# Shaping a nanobody against a YybH family protein

A histidine sits in a loop of our target, a YybH family protein from Phyllobacteriaceae, just after two prolines and an aspartate. Three residues of the starting nanobody meet it there.

Target sequence: MSTTALSDTDIDAIKTMMSDWTTALVNQDWSQWRSYWDEDAVLMPPDHKRIVGRAELVSFASASLGKINSFAFSDWTFDGFGDLAVVTNTIRIEVDGAAPEQPQAANDQMILVRKHADGNWLIHKVIFNGSAAA

Starting nanobody (VHH): QVQLQESGGGLVQAGGSLRLSCAASGTVIEYLTGGWYRQAPGKEREFVATISPTDRPRYADSVKGRFTISRDNAKNTVYLQMNSLKPEDTAVYYCAVYSTVFSSRGGLYAYWGQGTQVTVSS

Backbone model:
């Protein structure tokens, strides 16, 4: 067997980190939000250039994501071994300025996370697509 | 606090040119779609041009070949070069910047400028 499934403890830790990460985003706590990323992490949003490193990630998020009122994940899958995991899920968000009649957006996301020597899981790479309705 | 400051409007003869500028503060336009819209008296605001974060422009059919949208991310500024102006281009021109990251339709989260008057005399 070339791949060992993540432990339940690892999966719970990743879910907790991702929940705290999105809570920090909703609160616009950029100091806390950036701390969940690797220093050299990469974000690849749809129809945007790659965003590299913590400083650029904060600059992008504060400019592009607006005030997010809620952020939720569903449809989780986990794969990985050792100190590396791939998470897939669906993002659903609500932002300021989105009227109730606006189409709900759902984005599929793939996240690469790494467990560091201190036992903490951090976000290493993120890619997400545009809305399926697009 | 996000602010957009348009400049470069004015009175010009038909066939002439103007360059509009939209300087942004309080945000980073590099990550946003920039756009120009216009409103003539008694008409609804209409799309003129947009430029995506990957520098892909789009134009209304009425301005294609005459207008060019561009941006300078170092100056945090969006531009509209307007050539071969016609009296029907007369309008208040509005700058907008917005995100399309979580929207398939654009414009869900937008900032608008105050507008600048462009008047094209025959």
């Amino acid at each position: 067997m070339s791949t060992t499934a993540l432990s339940d403890t690892d999966i719970d830790a990743i879910k907790t980190m991702m929940s705290d990460w999105t809570t920090a985003l909703v609160n616009q706590d950029w100091s806390q939000w950036r701390s969940y990323w690797d220093e050299d992490a990469v974000l690849m949003p749809p129809d945007h250039k790659r965003i590299v490193g913590r400083a650029e990630l904060v600059s992008f998020a504060s400019a592009s994501l607006g005030k997010i009122n809620s952020f939720a994940f569903s449809d989780w899958t986990f794969d990985g071994f050792g100190d590396l995991a791939v998470v897939t899920n669906t993002i659903r968000i609500e932002v300021d300025g989105a009227a109730p009649e606006q189409p709900q957006a759902a984005n599929d996301q793939m996240i690469l996370v790494r467990k560091h020597a201190d036992g903490n899981w951090l976000i290493h790479k993120v890619i997400f697509n545009g809305s399926a309705a697009a | 606090q996000v602010q957009l400051q348009e400049s470069g409007g004015g009175l010009v003869q038909a066939g002439g040119s103007l360059r509009l500028s939209c300087a942004a503060s309080g945000t980073v336009i590099e990550y946003l779609t920039g756009g120009w819209y216009r409103q003539a008296p008694g008409k609804e605001r209409e799309f003129v041009a947009t430029i995506s974060p990957t520098d892909r422009p789009r134009y209304a059919d009425s301005v294609k070949g005459r207008f060019t949208i561009s941006r300078d991310n170092a100056k945090n500024t969006v531009y509209l070069q307007m050539n071969s102006l016609k009296p029907e281009d007369t309008a208040v021109y509005y700058c907008a910047v917005y995100s399309t990251v979580f929207s398939s339709r654009g414009g869900l989260y937008a900032y608008w400028g105050q507008g600048t008057q462009v008047t094209v005399s025959s």

All structures and binding effects described here are inferred by computation, not observed in an experiment. Numbering is sequential along each chain and follows no antibody scheme.

That histidine is His48, contacted by the binder's Tyr31 in CDR1 and Pro53 and Thr54 in CDR2. From CDR3, Val101 and Phe102 share a hydrophobic patch formed by the target's Phe60, Leu65, Ile93 and Phe128.

## Design 1: P57T

If P57T is applied to the binder, predicted binding stays flat. Neither proline nor threonine at this CDR2 position keeps in contact with the target. We keep the starting design.

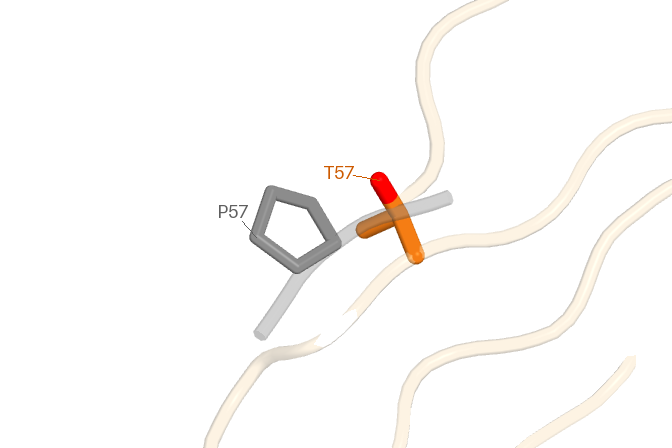
P57T, with the old side chain gray and the new one orange; target residues, blue in close-ups, are too distant to appear. The close-ups each come from a single predicted structure, whose polar contacts are dashed; the description keeps to bonds found in a majority of the models.

## Design 2: T54G/S103N/A110E

When T54G/S103N/A110E is introduced, the modelled complex is tighter. In CDR2, Thr54 rests against target His48, whereas Gly54 forms a backbone-to-backbone hydrogen bond with target Asp47. Binder Ser52 also gains a hydrogen bond to Asp47, while Tyr31 loses its backbone bond to target Ser64.

Glycine may let the loop approach more closely. The two CDR3 positions make no lasting contact before or after, but their contribution cannot be separated. All three substitutions carry forward.

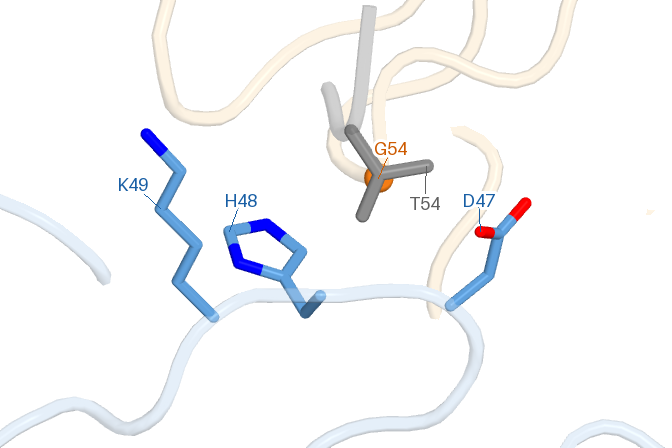
T54G beside target Asp47, His48 and Lys49.

## Design 3: Y31Q/S99E

The binder with Y31Q/S99E is predicted to bind far less avidly than the best design so far. Before the change, Tyr31 lies against target His48, Ile51, Ser59 and Phe60 and hydrogen-bonds to Glu56, while Ser99 in CDR3 bonds to the backbone of target Ser64.

The variant cannot be placed reliably, so its contacts are unknown. Losing the ring or putting a larger, charged residue at 99 could each be costly. Both substitutions are dropped.

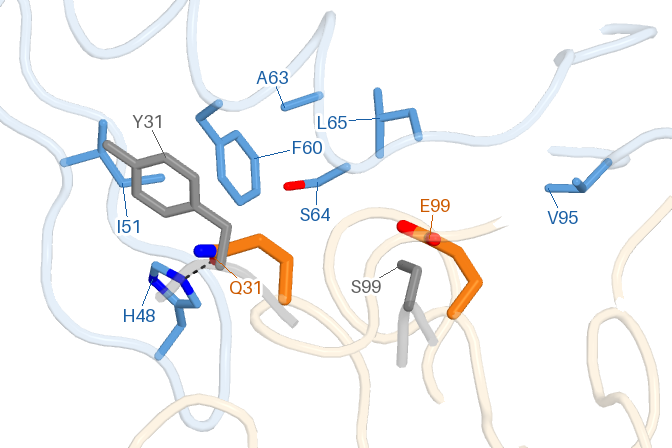
Y31Q/S99E amid target residues including His48, Phe60 and Ser64.

## Design 4: Y31W/S99G

The binder is altered by Y31W/S99G, and its predicted grip loosens greatly. Again, no trustworthy binding geometry emerges. Tryptophan is bulkier than tyrosine and lacks its hydroxyl, and glycine removes the serine side chain that reaches target Ser64. Either could be responsible, and design 2 stands.

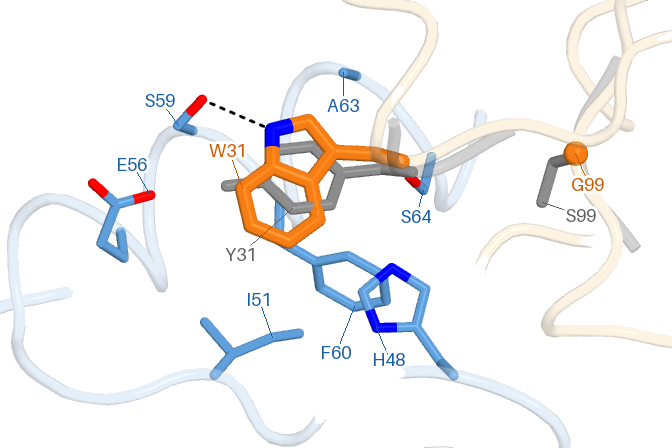
Y31W/S99G amid target residues including Glu56, Phe60 and Ser64.

## Design 5: L108I

A change of branching in CDR3, L108I, leaves predicted binding about as it is. Leucine leans on target Val95, while isoleucine finds no regular partner, suggesting that this hydrophobic contact adds little here. Leu108 stays.

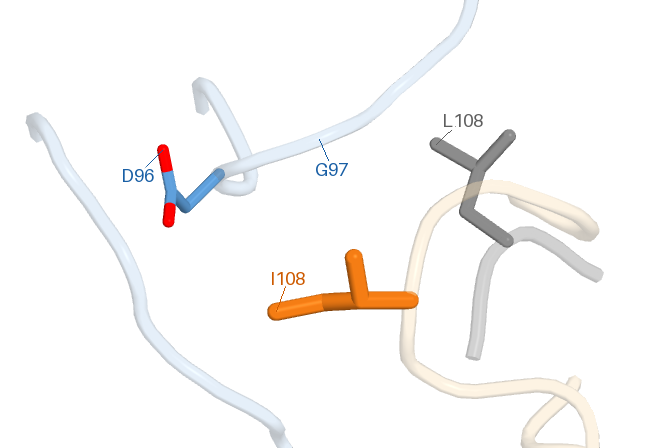
L108I near target Asp96 and Gly97, with the old binder laid onto the new pose.

## Design 6: G106R/G107P

If G106R/G107P is applied, predicted binding rises sharply. Neither CDR3 glycine holds a target contact. Arg106 now lies against target Gln102, while Pro107 remains without a partner. Elsewhere, binder Tyr31 regains its backbone bond to Ser64 but leaves Ile51, and binder Val101 trades Leu65 for Pro45 and His48.

Replacing two flexible glycines may steady the loop in a useful shape, although neither substitution is tested alone. This becomes the best design so far.

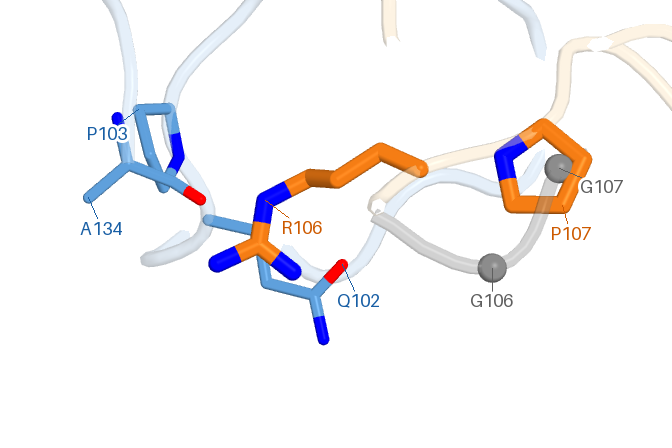
G106R/G107P near target Gln102, Pro103 and Ala134, with the old binder laid onto the new pose.

## Design 7: Y109H

When Y109H is introduced, the computed complex is tighter. In CDR3, Tyr109 hydrogen-bonds to the backbone of target Ala63 and Ser64. His109 instead bonds to the backbone of Leu65 and settles against Gly66 and Lys67, just past the target's helix.

The binder also gains hydrogen bonds from Ser99 to Ser64 and from Arg105 to the Ser131 backbone. Its Arg106 reaches Ala134, while its Leu108 leaves Ile68. A smaller side chain may fit the helix end better. His109 carries forward.

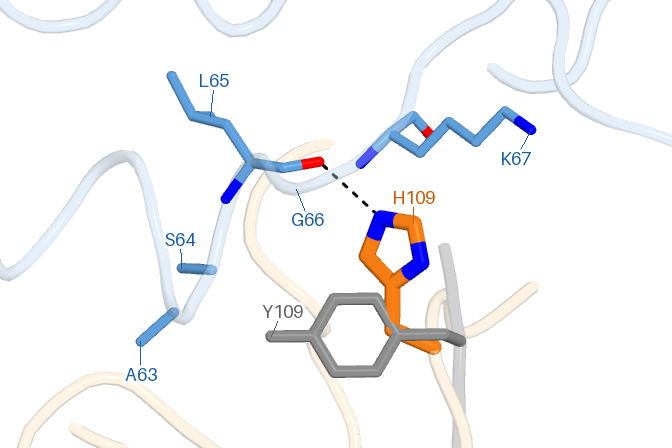
Y109H alongside target residues Ala63 through Lys67.

## Design 8: S52A

The binder with S52A is expected to bind less avidly than design 7. Alanine lacks the hydroxyl through which Ser52 bonds to target Asp47, and the salt bridge from binder Arg56 to that aspartate disappears too. Serine thus seems to help organize CDR2 around the carboxylate, and we retain it.

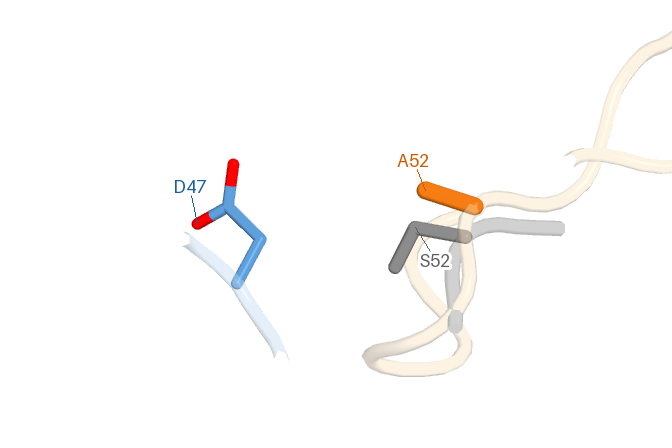
S52A next to target Asp47.

## Design 9: S104P

The binder is altered by S104P, and its modelled grip is much the same. Neither residue at this CDR3 position engages the target steadily. Binder Asn103 loses hydrogen bonds to the target backbone at Gln104 and Ala133, as does Arg105 at Ser131. These losses do not explain the flat result, unless the bonds are worth little. Ser104 remains.

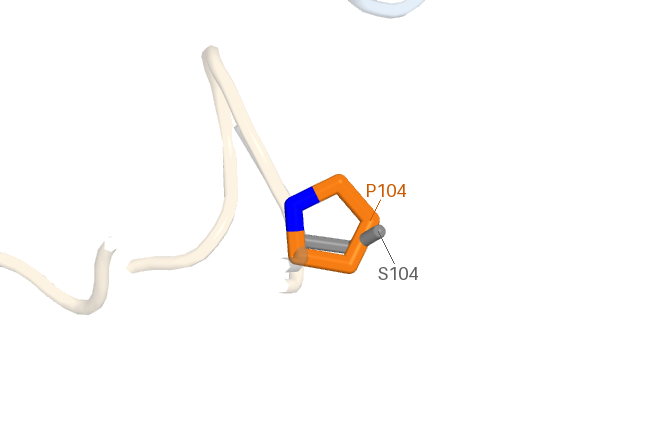
S104P, with no target residue near enough to draw.

## Design 10: G54Y

An added ring in CDR2, G54Y, weakens predicted binding. Tyr54 preserves the backbone bond to target Asp47 and adds packing against Asp47, His48 and Lys49, so the contacts alone do not account for the decline. Perhaps a side chain strains the binder's loop or shields these polar groups from water. We keep Gly54.

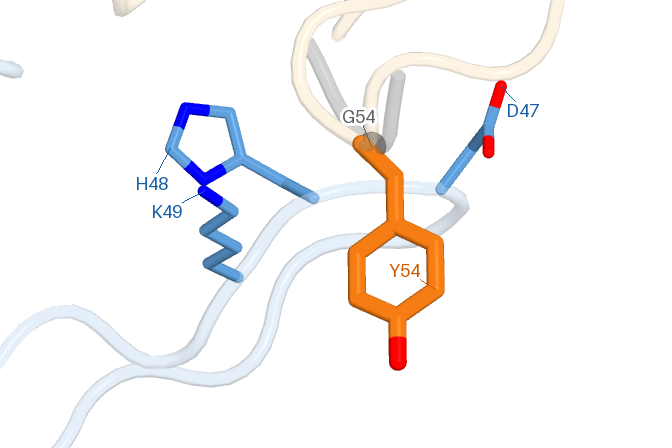
G54Y beside target Asp47, His48 and Lys49.

## Design 11: Y31W/L32D

If Y31W/L32D is applied, predicted binding falls steeply. Trp31 still meets target Phe60, reaches Ile51 and bonds to Ser59, but tyrosine's hydrogen bond to Glu56 is gone. Next to it in CDR1, Leu32's packing against target Ser64 gives way to a hydrogen bond from Asp32.

The lost hydroxyl or the cost of partly burying a charge could explain this. Both Trp31 designs fare badly, but each has a second substitution. Design 7 stands.

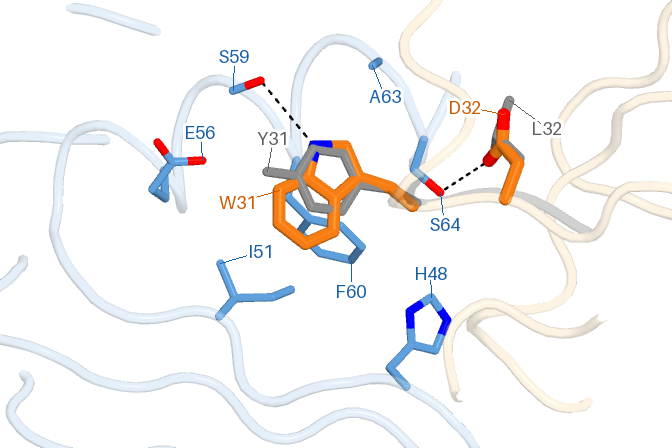
Y31W/L32D amid target residues including Glu56, Ser59, Phe60 and Ser64.

## Design 12: V28D

When V28D is introduced, the modelled complex is about as tight as before. Valine and aspartate at this CDR1 position both merely graze target Ser59 and Ala63, so the charge probably stays in water. The substitution is not adopted.

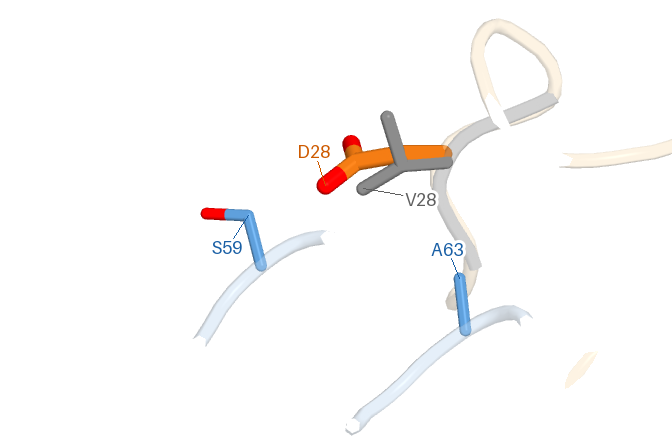
V28D near target Ser59 and Ala63.

## Design 13: S52N/L108I/H109L

The binder with S52N/L108I/H109L is predicted to bind less avidly than the best design so far. Asn52 only brushes target Asp47, losing serine's hydrogen bond. Ile108 keeps target Val95 and exchanges Gln104 for Leu65. Leu109 rests on target Ser64 and Gly66 without histidine's bond to Leu65.

Design 8 makes position 52 a plausible cause, though it is not isolated here. None of the three is kept.

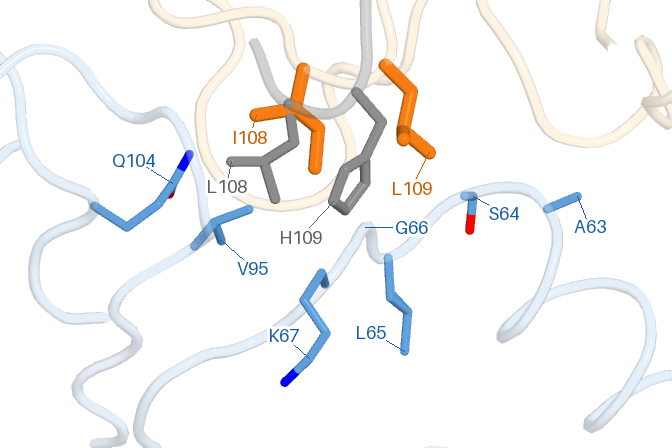
L108I and H109L with target residues including Ser64, Leu65, Gly66, Val95 and Gln104.

## Design 14: V28D/S104P/H109L

The binder is altered by V28D/S104P/H109L, and its predicted grip holds about level. Asp28 skims target Ala63, and Pro104 has no regular partner. Leu109 again lies on target Ser64 and Gly66, while binder Tyr31 and Ser99 each lose a hydrogen bond to Ser64.

Since the first two substitutions are neutral alone, leucine appears tolerable at 109, which points further toward Asn52 as the problem in design 13. Design 7 is retained.

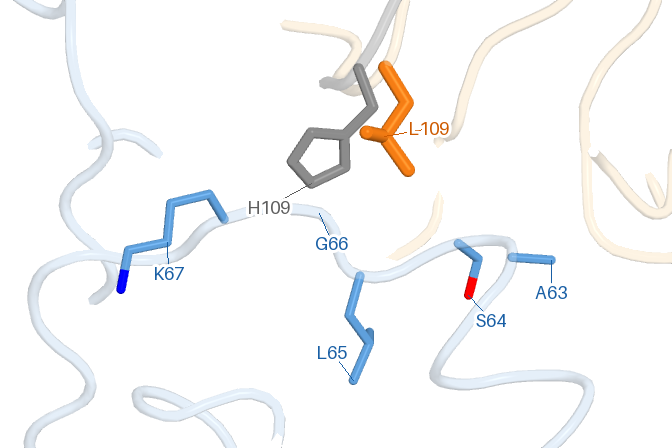
H109L alongside target residues Ala63 through Lys67.

## Design 15: S52N/G54I/H109L

A combination spanning CDR2 and CDR3, S52N/G54I/H109L, weakens predicted binding. Asn52 hardly reaches target Asp47, and Ile54 presses against Asp47, His48 and Lys49 without glycine's backbone bond. Leu109 again meets target Ser64 and Gly66. Given design 14, the CDR2 pair, which gives up both hydrogen bonds to Asp47, is the likelier cause. These substitutions are dropped.

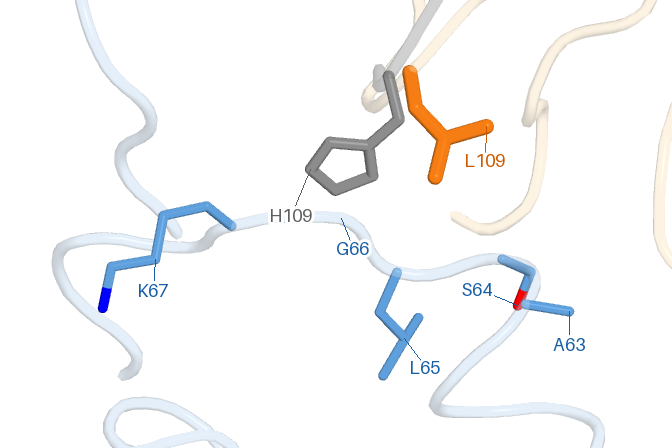
H109L near target Ala63, Ser64, Leu65, Gly66 and Lys67.

## What this target wants

The best overall is design 7, carrying T54G/S103N/G106R/G107P/Y109H/A110E. It is predicted to bind far better than the start, and its interface is modelled with confidence.

Final sequence: QVQLQESGGGLVQAGGSLRLSCAASGTVIEYLTGGWYRQAPGKEREFVATISPGDRPRYADSVKGRFTISRDNAKNTVYLQMNSLKPEDTAVYYCAVYSTVFNSRRPLHEYWGQGTQVTVSS

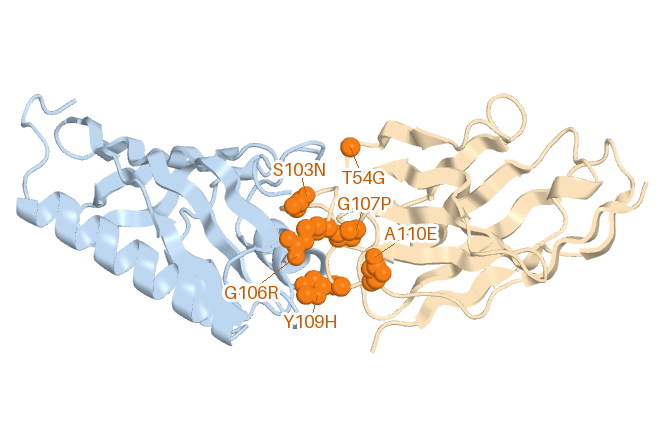
The final complex, with the target pale blue, the binder pale orange and side chains that differ from the start as orange spheres.

Around target Asp47, the predictions favor a compact, polar CDR2: serine at 52 for its hydroxyl, glycine at 54 for a close backbone approach, and Arg56 supplying a salt bridge. Along the target's helix, they favor Tyr31, hydrophobic Leu32 and small, polar Ser99, although these are changed only in pairs.

In CDR3, Val101 and Phe102 cover the hydrophobic patch around target Leu65 and Phe128. Neither is varied, so their importance is inferred from contacts. The largest predicted gain comes from Arg106 and Pro107 together, and position 109 does better with histidine than tyrosine, with leucine apparently acceptable. Binder positions 28, 57, 104 and 108 tolerate the substitutions tried.

The predictions argue against bulk at 54, loss of the hydroxyl at 52, and replacing Tyr31 together with Leu32 or Ser99.